Designing a small binder for aspartate 1-decarboxylase

The chemical problem at this site was a mixed surface. Aromatic and aliphatic side chains lay on exposed strands among acidic and basic ones, so a binder had to cover the greasy parts without stranding the charges beside them. The target was aspartate 1-decarboxylase from Hyphomicrobiales. Every structure and effect on binding here came from a prediction model and is presumably a reasonable guess, but none was measured.

Target sequence: MEKYVSAKLHGMRVTGARLDYHGSITIDGDICREVGLKPLEFVEIWNKMSGARIATYVLYGEPGSRCCVLNGAAARTCQEGDEVIIAGSTLCEVDDVIATKPKVLIFGPGNAVIDRVVYDVFRRPDGSLDMAVHSEQTGLESYGFPSSLKAAADAA

Starting binder: SAREAAERRFERLLRFLKEFGGVYTFHEIVVDLARITAGLPEEEQREFARELAAFLRKNLPGMSFKPPGSDEEFRRLLEKRVIPQIELMR

Backbone model:
Amino acid sequence: MEKYVSAKLHGMRVTGARLDYHGSITIDGDICREVGLKPLEFVEIWNKMSGARIATYVLYGEPGSRCCVLNGAAARTCQEGDEVIIAGSTLCEVDDVIATKPKVLIFGPGNAVIDRVVYDVFRRPDGSLDMAVHSEQTGLESYGFPSSLKAAADAA
Amino acid sequence: SAREAAERRFERLLRFLKEFGGVYTFHEIVVDLARITAGLPEEEQREFARELAAFLRKNLPGMSFKPPGSDEEFRRLLEKRVIPQIELMR
């Protein structure tokens, strides 16, 4: 049993930072439900502006607000407007990852969801693991692992 | 200026990729570059794409992927992905 990505929010902008609250991250509840993040689930957060990497747990924010608020000690590492990558993870076996196909949401201005992506982990005929990245917006299989990039480059 | 702002954001992206490149898939790199360069003329967008492709080829042990083919093929692939991505994000 190992730790695998279960959900990912790529390019959300921080909408608030509250130092005088307990440590957590508050994210629009509709976004959380869509991507599969559960209340109190721990996430890792990479701040693209500051270079900070932290972990904290999710609280559901007002549905439809598109909020992303870092609370408590987590707020020390961010400012409103910072772009972040947020990833949830699950302890499971690799065959569970192959079955679940983790979801990724990609964000644009105003924290609008601009693309919906699936990480498709699979076994090649020789038994080796590989991954395709399926984008709803482009319809294209994109590149995740070295073998996936080669296949996509050959098809393009 | 818009060019100077994009250059600062691009340098930040490169520094971030050196430390945390493994957190990105290729599609997500395309999205981030598109966001940085969206306000620039198309020729400048292509310049940043070529520079990023060279950077990825030359400097990224620890990426979750390895750029395919020749330097030219990878530069072309990245350019082909970034320009349409900018249009989709409008």
């Amino acid at each position: 049993m190992e730790k695998y990505v279960s959900a990912k929010l790529h390019g959300m902008r921080v909408t608030g930072a509250r130092l005088d609250y307990h440590g957590s991250i508050t994210i629009d509840g509709d976004i959380c439900r869509e991507v599969g993040l559960k209340p109190l689930e721990f996430v890792e957060i990479w701040n693209k502006m500051s270079g900070a990497r932290i972990a904290t747990y999710v609280l559901y924010g007002e549905p439809g607000s598109r909020c992303c608020v870092l609370n408590g000690a987590a707020a020390r590492t961010c400012q409103e407007g910072d772009e972040v990558i947020i990833a949830g993870s699950t302890l499971c076996e690799v065959d569970d990852v192959i079955a679940t196909k983790p979801k990724v949401l990609i964000f644009g201005p105003g924290n609008a969801v601009i693309d919906r992506v699936v990480y498709d982990v699979f076994r090649r005929p020789d038994g080796s693991l590989d991954m395709a990245v399926h984008s709803e917006q482009t319809g294209l299989e994109s590149y995740g692992f070295p073998s996936s990039l080669k296949a996509a480059a050959d098809a393009a | 200026s818009a060019r100077e702002a994009a250059e600062r954001r691009f340098e930040r992206l490169l520094r971030f990729l050196k430390e945390f490149g493994g957190v990105y898939t290729f599609h997500e790199i395309v999205v981030d570059l598109a966001r940085i360069t969206a306000g620039l003329p198309e020729e400048e967008q292509r310049e940043f794409a070529r520079e990023l492709a060279a950077f990825l080829r030359k400097n990224l042990p620890g990426m979750s992927f390895k750029p395919p083919g020749s330097d030219e093929e990878f530069r072309r692939l990245l350019e082909k992905r970034v320009i349409p991505q900018i249009e989709l994000m409008r």

The 90-residue binder used F16, F20 and V23 in helix 1 to cover target W46. Its helix 2 faced target K8, H10 and K48, and its helix 4 reached target I114 and Q137. Each mutant was compared with the parent, the best design so far.

The binder mutations E28D and D32T scored far below the parent. E28 had formed a salt bridge with target K8 and a hydrogen bond to Y119, while D32 had engaged target H10 and K48. The model could no longer place the binder reliably, perhaps because one acid was shortened and the other removed.

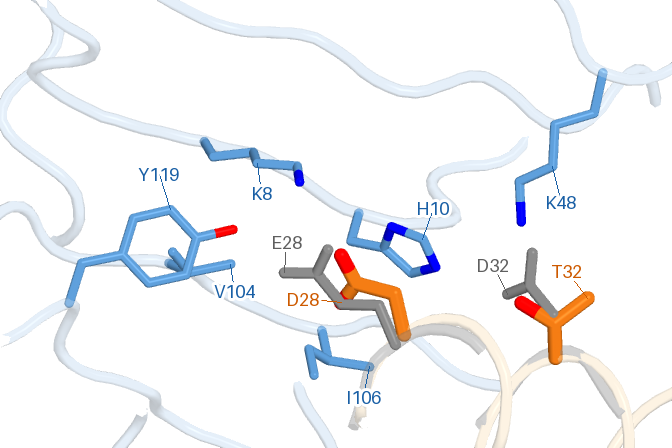
E28D and D32T laid onto the parent's pose near target K8, H10 and K48, with old side chains gray, new ones orange and target residues blue. Here and below, any dashes link polar atoms that lie close in one sampled model; the text goes by what most predictions agree on, which may be fewer bonds.

V23A, E28M and V31F also underperformed badly in silico, leaving the pose uncertain. Binder V23 had rested against target W46, and V31 against target I106. Lost packing, the loss of E28's charge or crowding by phenylalanine could each have contributed.

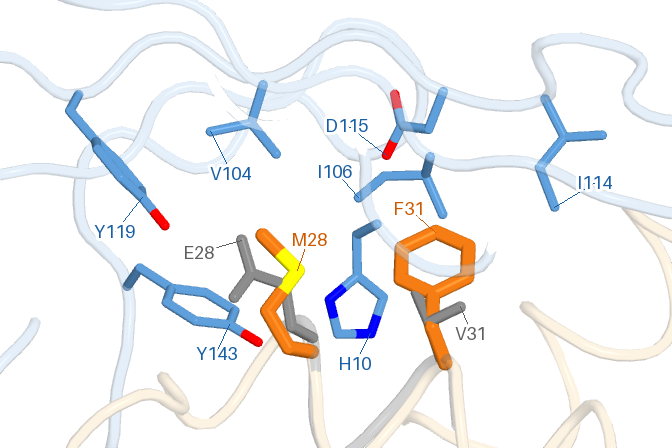
E28M and V31F near target H10, I106 and Y119.

With D32N and L88W, the binder was much less likely to bind, by the model, and had no dependable pose. Asparagine could not replace the salt bridge to target K48, and tryptophan added bulk where L88 had met target Q137.

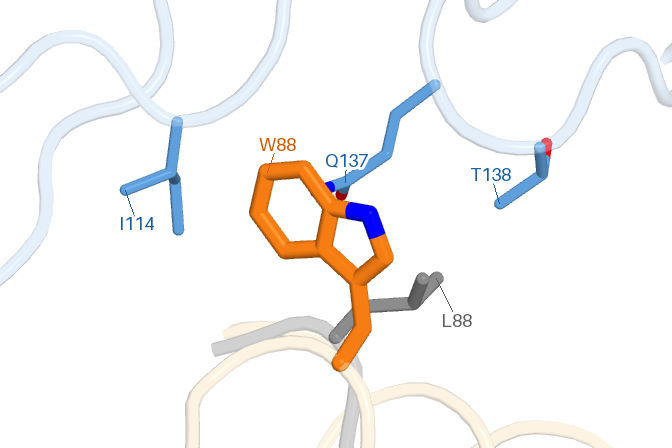
L88W laid onto the parent's pose near target I114, Q137 and T138.

F26Y, E28D and P68F were expected to reduce affinity. The binder shifted, and Y26 only grazed target Y143, with which F26 had shared a backbone hydrogen bond. D28 kept the salt bridge to target K8 but lost the bond to Y119, so the shorter acid could do part of the job. Position 68 stayed clear of the target.

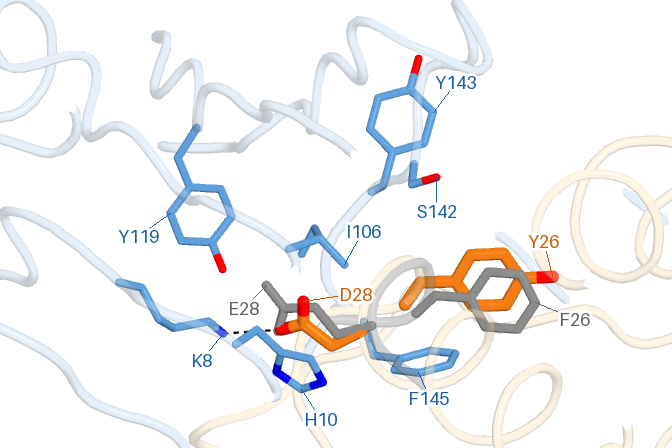
E28D and F26Y near target K8, Y119 and Y143.

F16Y, D32T and S64T fell far below the parent, with no convincing placement. Binder F16 had nestled against target W46, K48 and I85, where an added hydroxyl might fit poorly, and S64 had made no stable contact. The acid at 32 was also missing again.

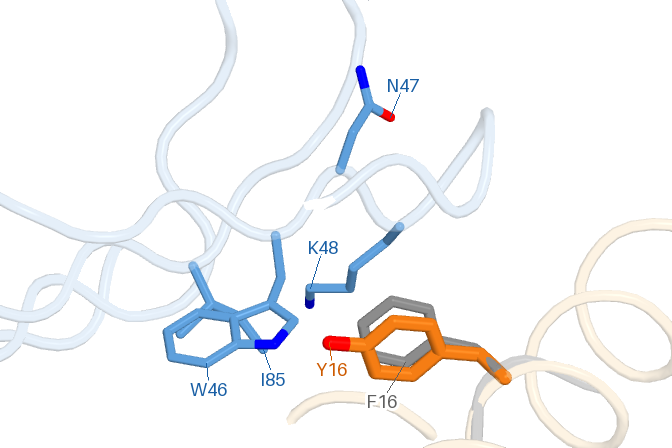
F16Y laid onto the parent's pose near target W46, K48 and I85.

V31I, D32N and F65M were expected to reduce affinity sharply, and the pose was again unresolved. Two fairly conservative swaps altered side chains that had touched target I106 and F145. The recurring loss of binder D32 was a likelier suspect, though it was never tested alone.

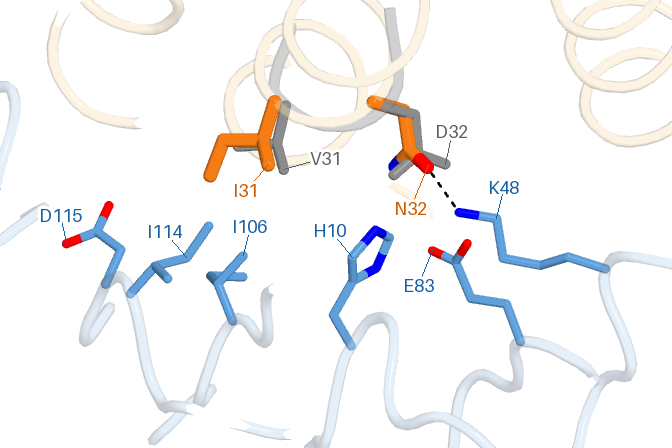
D32N and V31I near target H10, K48 and I106.

The pair F16E and P68F underperformed by a wide margin in silico. Binder E16 gained a salt bridge to target K48 but gave up the ring's packing on W46 and I85, and binder F65 left target F145. With position 68 still out of contact, this suggested that an ion pair was a poor substitute for nonpolar cover.

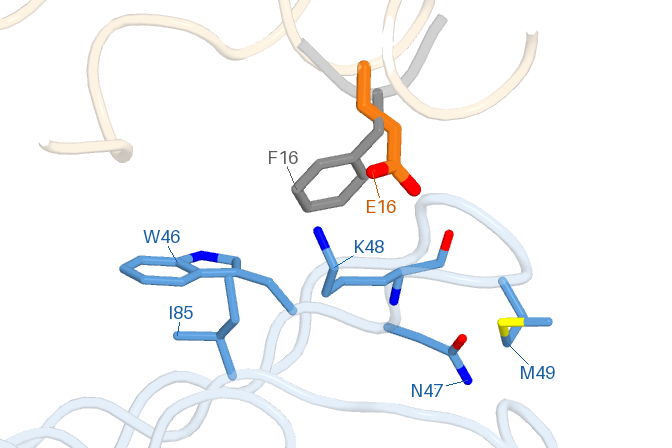
F16E near target W46, K48 and I85.

R35D, K66V and P67K scored above the parent and were carried forward. Binder R35 had bonded to target E83 and the F107 backbone, but sat near the positive R13 and K48. D35 instead paired with target R13, at the price of lying near the negative E83. The charge reversal plausibly suited this basic neighborhood, although the two loop mutations, neither in stable contact, may have contributed.

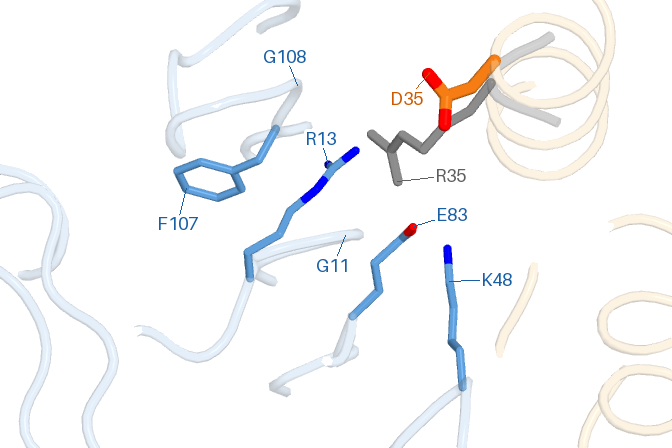
R35D near target R13, K48 and E83.

Adding T25R, D32E and K80G made the new parent much less likely to bind, by the model. Binder E32 retained the bonds to target H10 and K48, R25 stayed against target Y119 while exchanging V133 for M131, and position 80 made no lasting contact. These contacts did not explain so large a drop, though glycine might have destabilized helix 4.

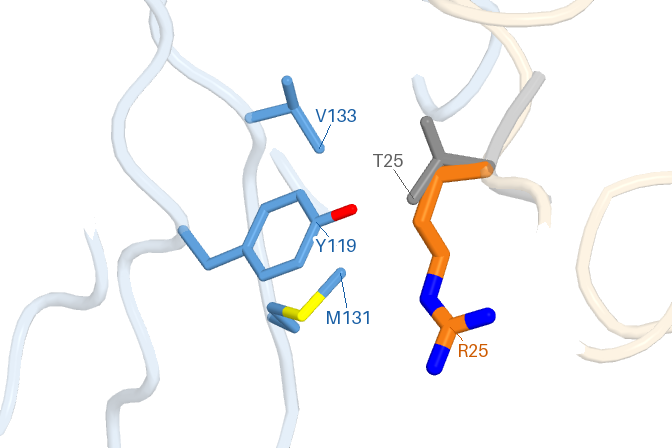
T25R near target Y119, M131 and V133.

The mutant with R12F, F20W and H27K underperformed in silico. Binder F12 spread from target M49 to S50 and G51, and K27 turned a hydrogen bond with target D115 into a salt bridge. However, W20 traded target G51 and R53 for E44 and A87, and in the shifted pose binder F16 lost target K48 and I85 while V23 lost W46. The larger rings may have unseated helix 1.

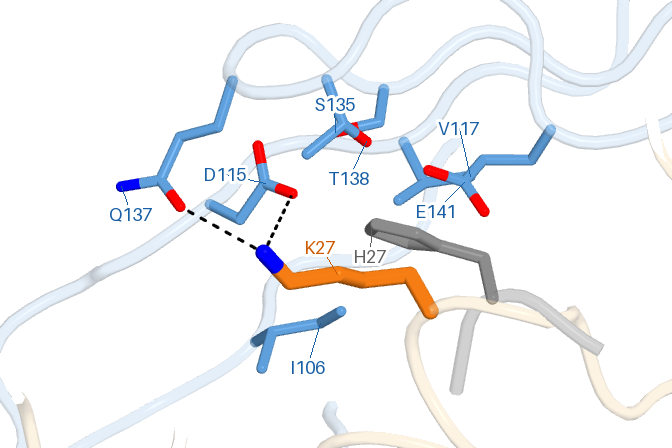
H27K near target I106, D115 and Q137.

V23Y, D32W and R81F scored far below the parent and yielded no trustworthy pose. A large ring replaced the valine against target W46, and another replaced the acid at target H10 and K48, so crowding and lost charge were both plausible. Binder R81 had held no stable contact.

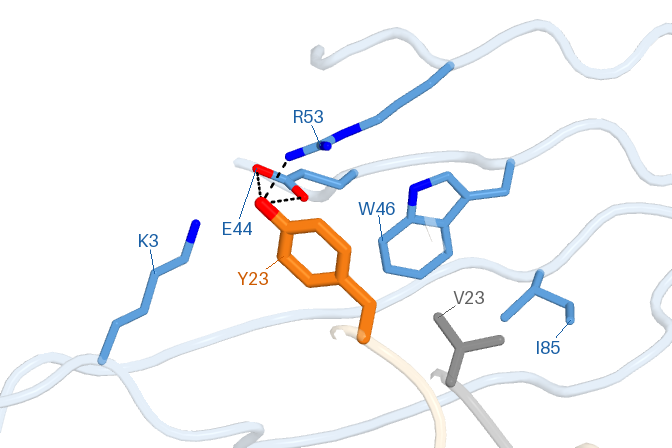
V23Y near target W46, R53 and I85.

K80R and Q85Y were expected to enhance affinity, and this mutant became the parent. Binder Q85 had merely brushed target T138, whereas Y85 packed against it and hydrogen-bonded to target D115 and S135. The pose adjusted, bringing binder P84 onto target T138 and L88 onto I114. Since R80 stayed out of contact, tyrosine's long ring and polar tip offered the likelier explanation.

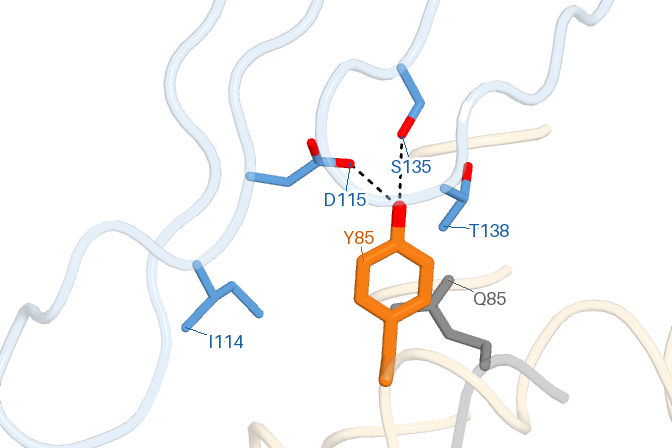
Q85Y near target D115, S135 and T138.

A large predicted loss of affinity followed L17A and F20H. Binder H20 kept touching target W46 and hydrogen-bonded to the G51 backbone, but lost R53 as the pose moved. The smaller, more polar ring may have covered this patch poorly. L17 had no steady target contact, but might have supported the binder's own fold.

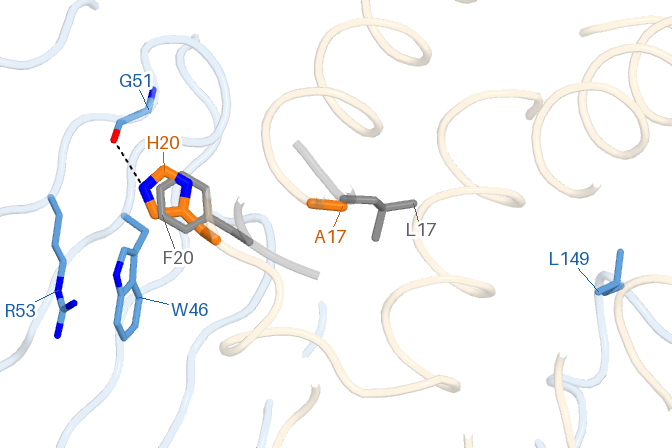
F20H and L17A near target W46, G51 and R53.

R81E, Y85Q and L88A underperformed severely in silico. Binder position 81 lost target L140, position 85 lost D115, S135 and T138, and position 88 lost I114 and Q137. Neighboring P84 and M89 also let go as the binder shifted, suggesting that helix 4 worked as a joint anchor.

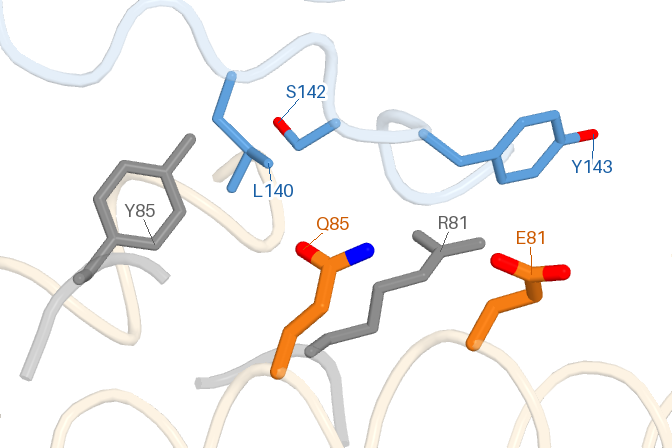
Y85Q and R81E near target L140, S142 and Y143, with the parent laid onto the mutant's pose.

With V23I, T25N and P84K, the binder outperformed the parent in silico, and all three were kept. Binder I23 preserved the backbone bond to target K8 and extended its packing from W46 to I85. N25 added a hydrogen bond to target Y119 as binder E28 lost its own, while K84 left target T138 and only skimmed L140. The shifted pose also set binder K67 against target P146. Fuller packing and a new partner for Y119 may have helped, but no mutation was isolated.

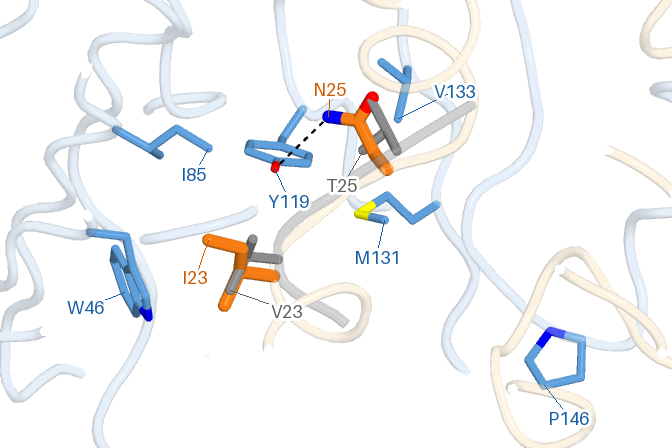
V23I and T25N near target W46, I85 and Y119.

That mutant was the best overall, scoring far above the start with a confidently modelled interface. It carried V23I, T25N, R35D, K66V, P67K, K80R, P84K and Q85Y.

Final binder: SAREAAERRFERLLRFLKEFGGIYNFHEIVVDLADITAGLPEEEQREFARELAAFLRKNLPGMSFVKPGSDEEFRRLLERRVIKYIELMR

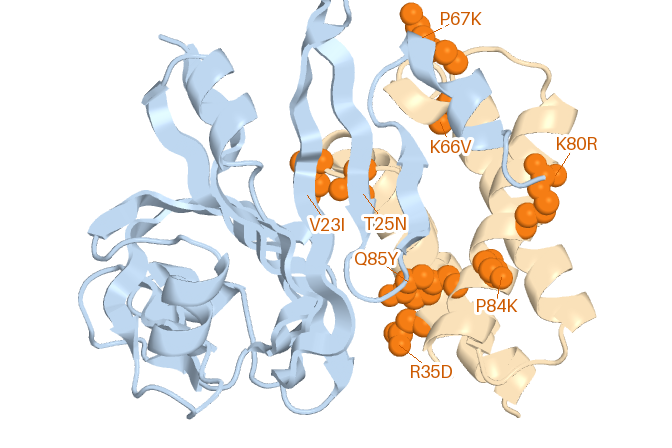
The final complex, with the target pale blue, the binder pale orange and side chains that differ from the start as orange spheres.

The predictions favored nonpolar cover for the patch around target W46 and I85, with phenylalanine at binder positions 16 and 20 and a branched aliphatic residue at 23. They favored binder E28 against target K8, and D32 against target H10 and K48. Asparagine at 25 suited target Y119, and aspartate at 35 accompanied a gain, although its bridge to target R13 was absent from the final model. In helix 4, they favored Y85 bonding to target D115, with L88 and M89 packed around target T138, L140 and I114.

The changes to avoid were replacing D32, putting polar or larger side chains against the W46 patch, and trimming the contact face of helix 4. Because mutations always came in groups, each of these preferences remained an inference.